Mutating a nanobody against a Tsukamurella thiol-disulfide isomerase

The target is a thiol-disulfide isomerase from Tsukamurella, or possibly one domain of it: MAVITLLTREGCGMCARAHDELTALRAEVPFDYEQVDVDAPGNTELRGEYGDMLPVVLLDGSTHSYWEVDVRRLRADLAT

The starting nanobody, numbered sequentially rather than by an antibody scheme, is: EVQLVESGGGLVQAGGSLRLSCVASGIGAHTHNMAWYRQPPGNERDWVATILGTTEKYADSVKGRFTVSRDNAKNTLYLQMNSLEPEDTATYYCWDLVKQIWGQGTLVTVSS

Here is the predicted structure of the unmutated complex.
Amino acid sequence: MAVITLLTREGCGMCARAHDELTALRAEVPFDYEQVDVDAPGNTELRGEYGDMLPVVLLDGSTHSYWEVDVRRLRADLAT
Amino acid sequence: EVQLVESGGGLVQAGGSLRLSCVASGIGAHTHNMAWYRQPPGNERDWVATILGTTEKYADSVKGRFTVSRDNAKNTLYLQMNSLEPEDTATYYCWDLVKQIWGQGTLVTVSS
């Protein structure tokens, strides 16, 4: 089963919207879903790489989109 | 709650190999997004490697020598360490990027 990871930060409005969109998509298409706070103590490498581009959606660990969820493309990729 | 327990540490000669394990247990335990850190004696905890789904990232000091892997059936993360050097001496910890928890650590000592 595919794993979708949302890289996020506290107080990020676009991150909250991305979470809502992924939650809604998950009701239609099965995937494992996890959120990672880039500011957590052991997440400093993720913060350095992605912290200026949040939210970031990873599909099985590979960057799928920055700043937003590309829902149409993600749905198509999950269907494959 | 999820708990992480590392094992596999010990004394090994320079040039040797060792495989560490990190077992994730508890409700909702899995090893999708995990990292290895190490703390040399008297020093800060340093990043070693991260696994995000199927994507692996390594610190420059361990590239080509260390490999992360997982066994989903066992909820276990592995660190295969080859060509060990005395500078690899440290307590090794696993870290869950999502749940933000550390294991208790396993000591690796590399002798010359």

Every structure here is predicted, and every binding outcome is computed from those structures rather than measured.

1. Does the L52→F variant lose or gain predicted affinity relative to the starting design? It loses a great deal. The binder's L52, in CDR2, only grazes target L46, L58, D60 and G61. A larger hydrophobic side chain could in principle reach further, but the variant has no reliable docked position, so contacts cannot explain the loss. The starting sequence remains the working design.

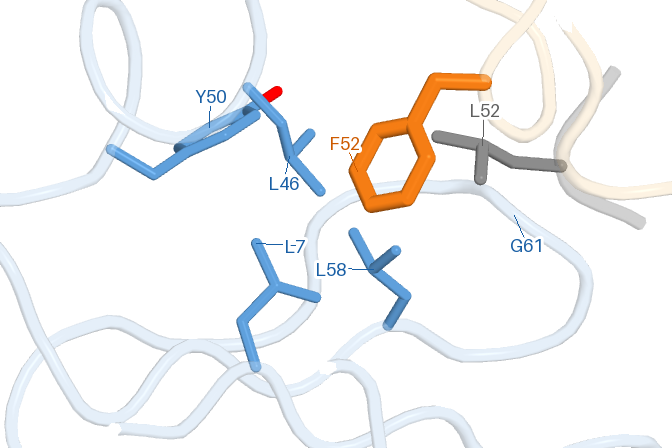
L52→F near target L7, L46, Y50, L58 and G61, with the old side chain gray, the new one orange and target residues blue. Each close-up shows one of several predicted models, with close polar atoms joined by dashes; the discussion ignores those that don't recur across predictions.

2. What is the computed verdict on V98→R? Strongly detrimental. The binder's V98, in CDR3, rests against target E34. Arginine might be expected to pair with that acid, yet it merely rests there too, with no salt bridge. It may pay for its length and charge while earning nothing back, though the contacts show no clear cause. V98 stays.

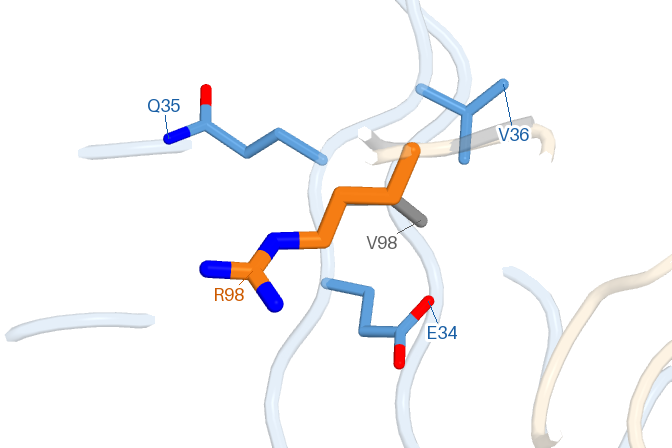
V98→R beside target E34, Q35 and V36.

3. Does T55→S + W95→H make the nanobody a weaker binder in the model? Yes, plainly weaker. In CDR2, T55 lies against target G61 and hydrogen-bonds to its backbone, whereas serine hardly reaches it. In CDR3, W95 covers target G42 and hydrogen-bonds to the G42 backbone and N43; histidine keeps the contact but loses the bonds. The binder's L97 also leaves target V36, although its L52 and K57 settle against target L58 and E49, respectively. The lost bonds probably matter, but the blame cannot be divided, and neither mutation is kept.

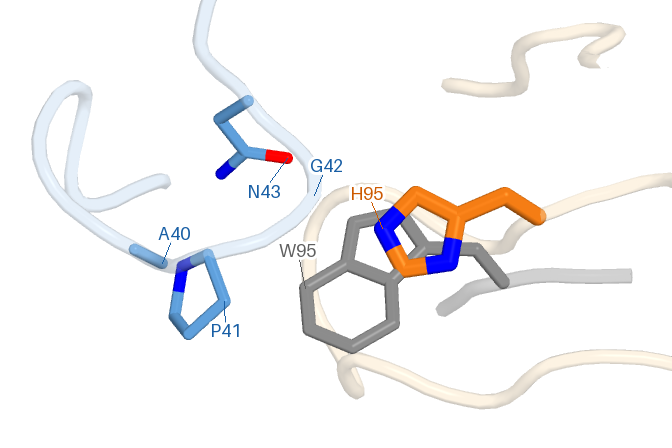
W95→H beside target A40, P41, G42 and N43.

4. Is there any predicted binding penalty from L52→R + L97→W? Yes, a large one. In the working design, CDR3 residue L97 nestles against target V36, N43 and L46, and its backbone hydrogen-bonds to N43. The variant cannot be placed with confidence. Tryptophan may be too bulky there, and arginine brings a charge close to target L46 and L58, so either could be responsible. Both are dropped.

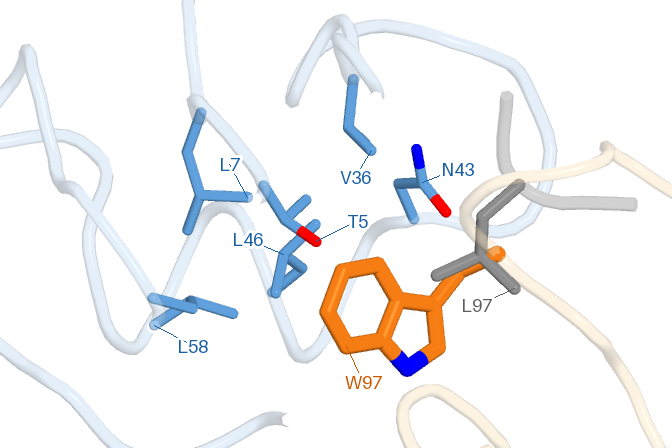
L97→W among target T5, L7, V36, N43, L46 and L58.

5. How does T55→S + L97→W change modelled binding? It erodes binding severely. No dependable complex emerges to show what becomes of the contacts from binder T55 to target G61, or from binder L97 to target V36, N43 and L46. Both variants containing W97 fail to dock convincingly, which casts suspicion on the tryptophan without isolating it. The working design is unchanged.

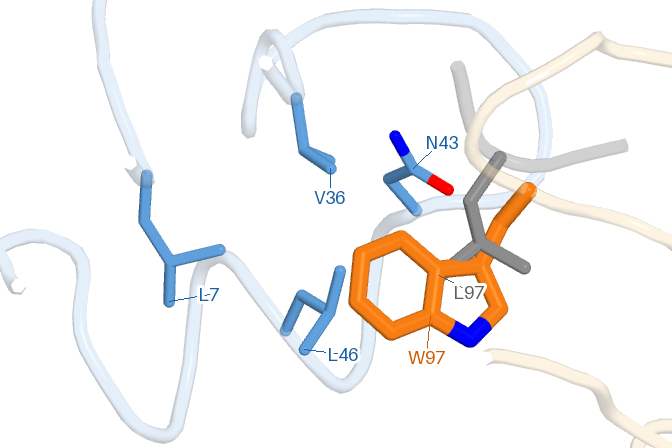
L97→W near target L7, V36, N43 and L46.

6. What effect does L97→F have on predicted affinity? Affinity clearly decreases. Phenylalanine touches the same target residues as leucine, V36, N43 and L46, and the binder's W95 gains contact with target P41. However, the backbone hydrogen bond from position 97 to target N43 disappears. The rigid ring probably nudges the loop out of bonding position, so L97 stays.

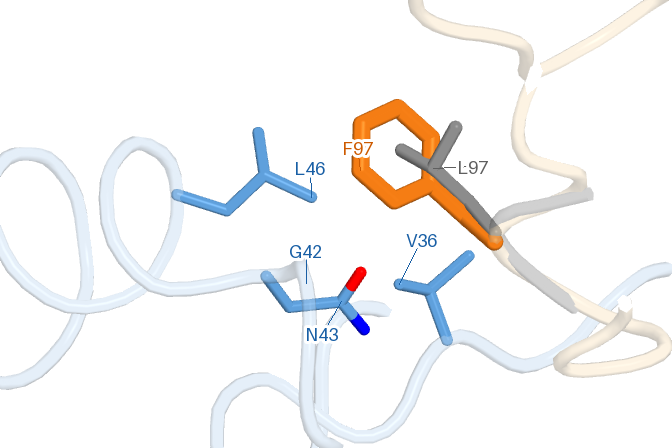
L97→F beside target V36, G42, N43 and L46.

7. Is the W95→T variant expected to lose or gain affinity against the working design? It loses heavily, and its placement on the target becomes uncertain. Glycine has no side chain, so target G42 offers exposed backbone that suits the broad face of a tryptophan. Threonine is presumably too short to cover it or to reproduce the hydrogen bonds to G42 and N43. W95 is retained.

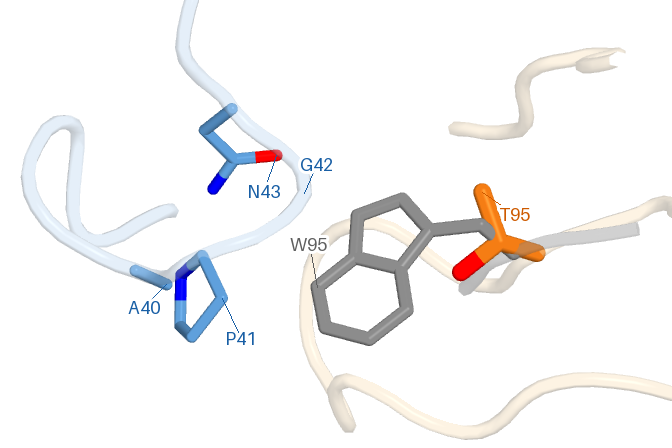
W95→T near target A40, P41, G42 and N43.

8. What is the model's verdict on G53→D + V98→R? Very detrimental, with no trustworthy docking. The binder's G53, in CDR2, sits at the edge of contact with target D60 and G61, where an aspartate could be repelled by D60. V98→R already fares badly alone, next to target E34, so the aspartate's share is unknown. Neither mutation goes forward.

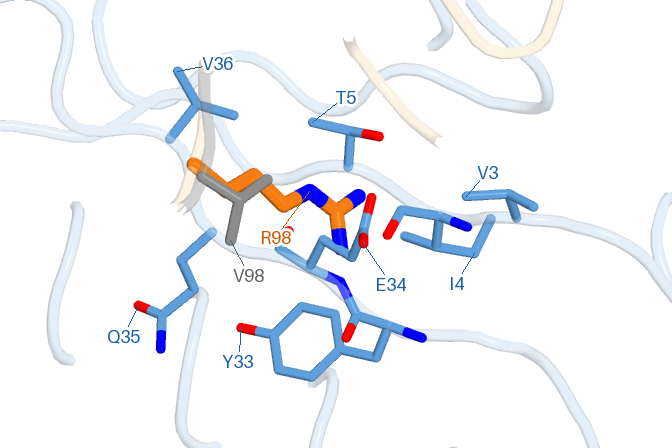
V98→R near target T5, Y33, E34, Q35 and V36, with the variant laid onto the earlier design's pose.

9. Does G53→M + K57→R weaken predicted binding? Yes, by a wide margin. The binder's K57, in CDR2, forms a salt bridge with target E49. Arginine preserves that charge, while methionine adds a long side chain near target D60 and G61 where there was none. Methionine looks the more disruptive, but the modelled complex is too uncertain to tell. The pair is discarded.

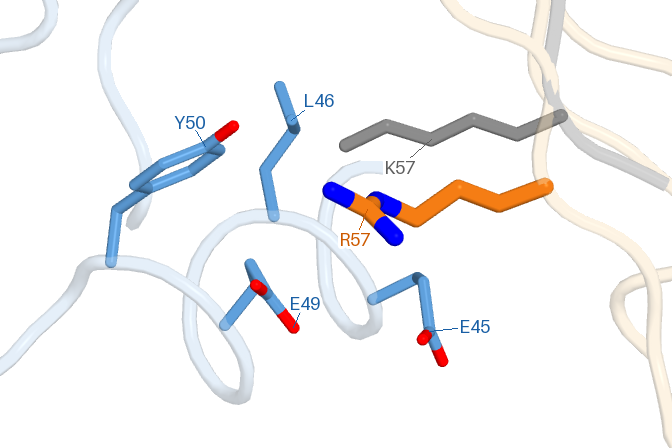
K57→R near target E45, L46, E49 and Y50.

10. Does W95→T + Q100→W carry a computed binding penalty? Yes, a heavy one, and no convincing complex forms in the model. In the working design, CDR3 residue Q100 leans on target A40, in the same loop as G42. A tryptophan here evidently does not make up for the one removed from position 95. Since W95→T is so damaging alone, little can be said about Q100→W itself. Both are set aside.

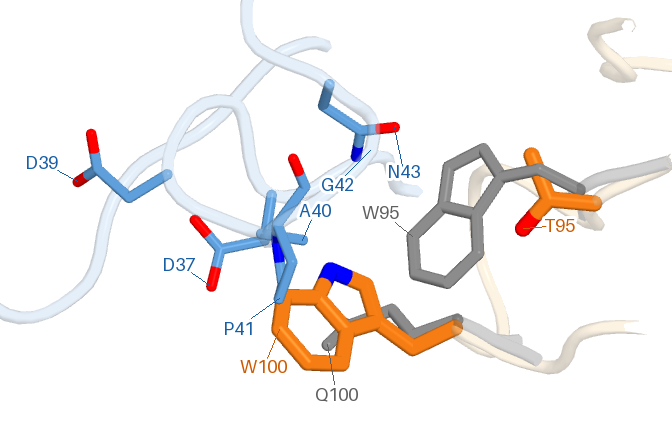
W95→T + Q100→W near target D37, A40, P41, G42 and N43, with the variant laid onto the earlier design's pose.

11. What does L52→N + T54→R do to predicted binding? It erodes binding sharply, leaving the docking unresolved. The binder's T54, in CDR2, hydrogen-bonds to the backbone of target D60, partly through its own backbone. Arginine could disturb that close approach despite its complementary charge, and asparagine puts a polar group near target L46 and L58. The two effects cannot be separated, and the working design stands.

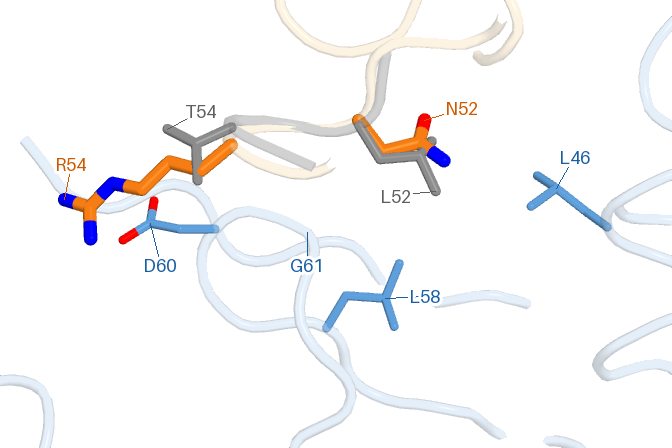
L52→N + T54→R near target L46, L58, D60 and G61, with the variant laid onto the earlier design's pose.

12. How does G53→M alone affect modelled affinity? Affinity falls steeply, again without a credible docked position. Methionine is therefore enough to account for variant 9, and K57→R remains unjudged. The binder may lack room for a side chain near target D60 and G61, or CDR2 may need a backbone shape that glycine adopts most easily. G53 stays.

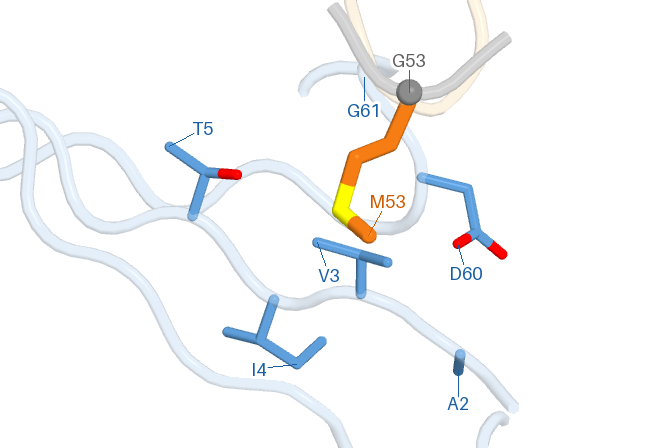
G53→M near target V3, T5, D60 and G61, with the variant laid onto the earlier design's pose.

13. Does the L97→F + Q100→N variant lose or gain computed affinity? It loses far more than it could afford to stay reliably docked. L97→F alone gives a smaller drop and still sits against target V36, N43 and L46. Shortening the binder's Q100 thus seems to add harm in this setting, perhaps by giving up the contact with target A40. Neither mutation is adopted.

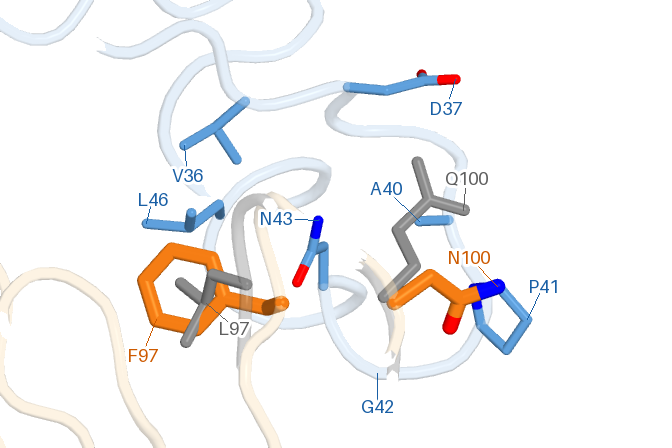
L97→F + Q100→N near target V36, A40, G42, N43 and L46, with the variant laid onto the earlier design's pose.

14. What is the predicted verdict on H30→N? Clearly beneficial. The binder's H30, in CDR1, both presses against target E34 and hydrogen-bonds to it. Asparagine keeps the bond without the close packing, and the binder's H32 now bonds to E34 as well. A compact amide may let the loop approach the acid more comfortably. N30 joins the working design.

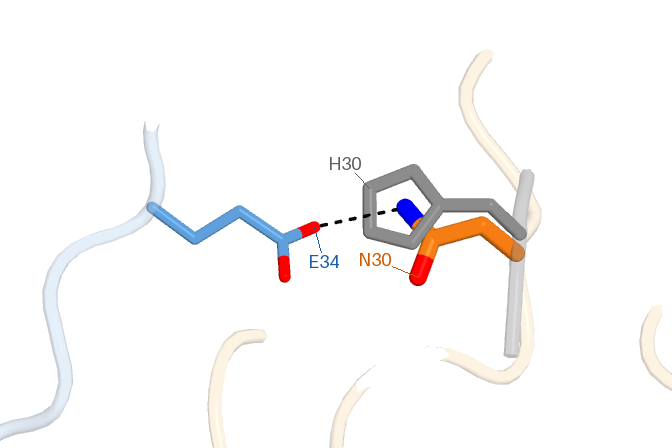
H30→N beside target E34.

15. Is the nanobody expected to bind more weakly with H32→W + V98→L? Yes, much more weakly. In CDR1, H32 touches target V3, D32 and E34 and hydrogen-bonds to E34, against which the binder's V98 also rests. Enlarging both residues may crowd that acid, but the variant yields no reliable structure of the complex in which to check. The working design keeps only H30→N.

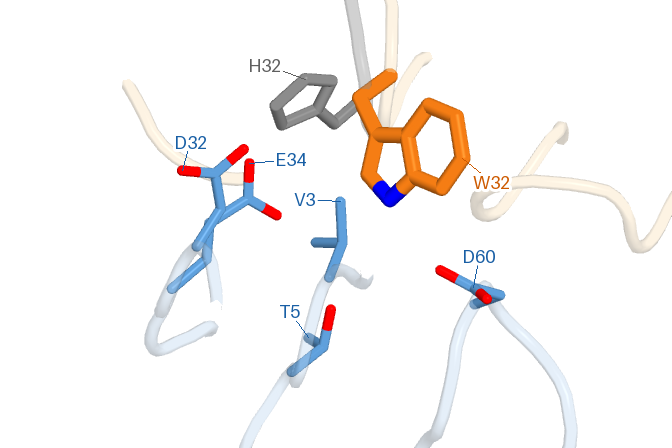
H32→W near target V3, T5, D32, E34 and D60.

16. Is there any modelled penalty from H32→M + L52→F? None; the pair brings a clear bonus. Where the binder's L52 made only glancing contacts, F52 fits against target L7, L46, Y50 and L58, a hydrophobic patch well suited to an aromatic ring. M32 gives up histidine's contacts with target V3, D32 and E34 and just brushes G61. The binder's T54 moves its hydrogen bonds from the target's D60 backbone to G61, its N33 loses a bond to target T5, and its K57 gains contact with target E45. L52→F does badly alone in variant 1, so its value depends on context: M32, perhaps helped by N30, may allow a shift that seats the ring. Both mutations are carried forward.

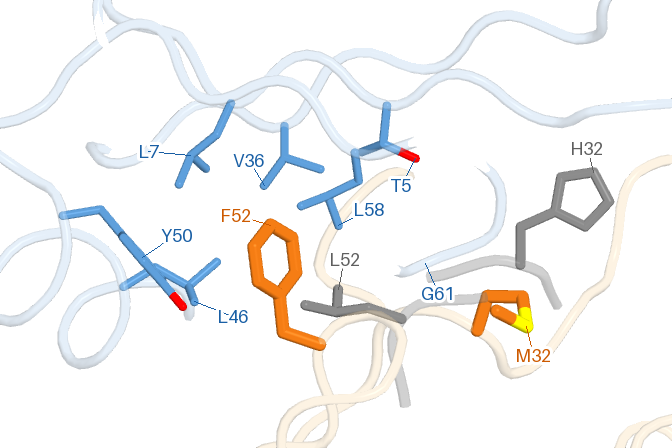
H32→M + L52→F with target T5, L7, V36, L46, Y50, L58 and G61.

17. How does K57→I change computed binding? It plainly boosts binding. Isoleucine forfeits the salt bridge to target E49 but still lies against target E45. Elsewhere, binder T55 gains a hydrogen bond to target Y50, binder M32 reaches target D60, and binder L97 trades target L46 for V36. The binder's N33 loses its bond to target E34, and its W102 leaves target G42. An exposed salt bridge is often worth little, and the shorter hydrophobic side chain may let CDR2 settle better. I57 enters the working design.

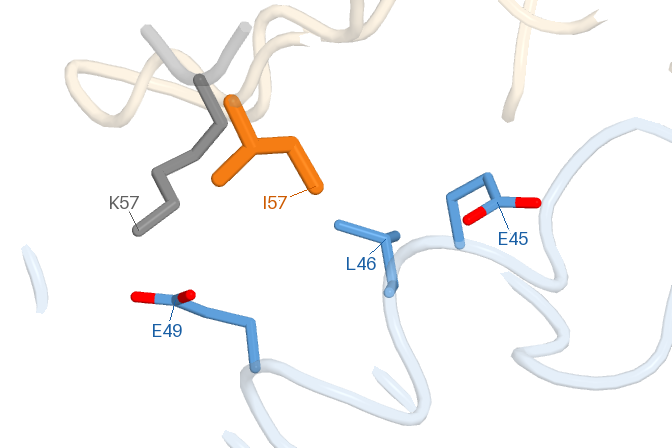
K57→I beside target E45, L46 and E49.

The best design overall carries H30→N + H32→M + L52→F + K57→I. It has a confidently modelled interface and is predicted to bind far better than the start.

Its sequence is: EVQLVESGGGLVQAGGSLRLSCVASGIGANTMNMAWYRQPPGNERDWVATIFGTTEIYADSVKGRFTVSRDNAKNTLYLQMNSLEPEDTATYYCWDLVKQIWGQGTLVTVSS

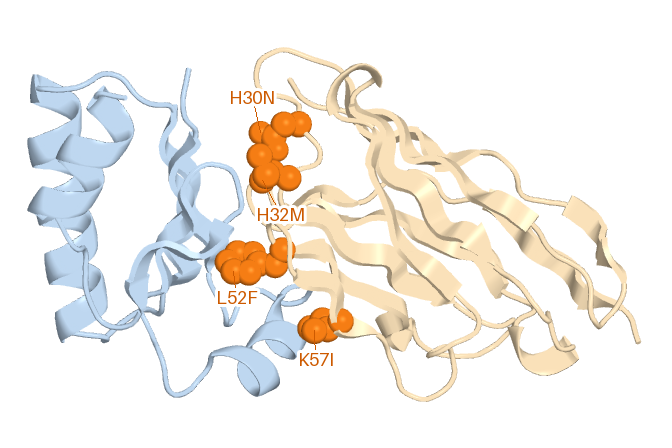
The whole final complex, with the target pale blue, the binder pale orange and the side chains that differ from the start as orange spheres.

What does this target want from a binder? The predictions favor an aromatic ring at binder position 52, against target L7, V36, L46, Y50 and L58, but only in the company of N30 and M32 among the variants tried. Around that ring they favor glycine at 53, threonines at 54 and 55 to hydrogen-bond with the target's G61 backbone and Y50, and isoleucine rather than lysine at 57, against target E45.

At target G42 and N43, the models favor the binder's W95 for its broad face and hydrogen bonds, and L97 for a fit that preserves its backbone bond to N43. Framework residues Y37 and W47, never varied, add support at target G42 and E45, respectively, while binder Q100 rests on target A40. Target E34 appears best served by a small hydrogen-bonding side chain at binder position 30 and a compact valine at 98.

The predictions argue against shrinking W95, putting an aromatic ring at 97, adding a side chain at 53, or placing arginine at 98 simply because an acid is nearby. On this surface, they reward close hydrophobic fit and well-placed hydrogen bonds more than charge pairing.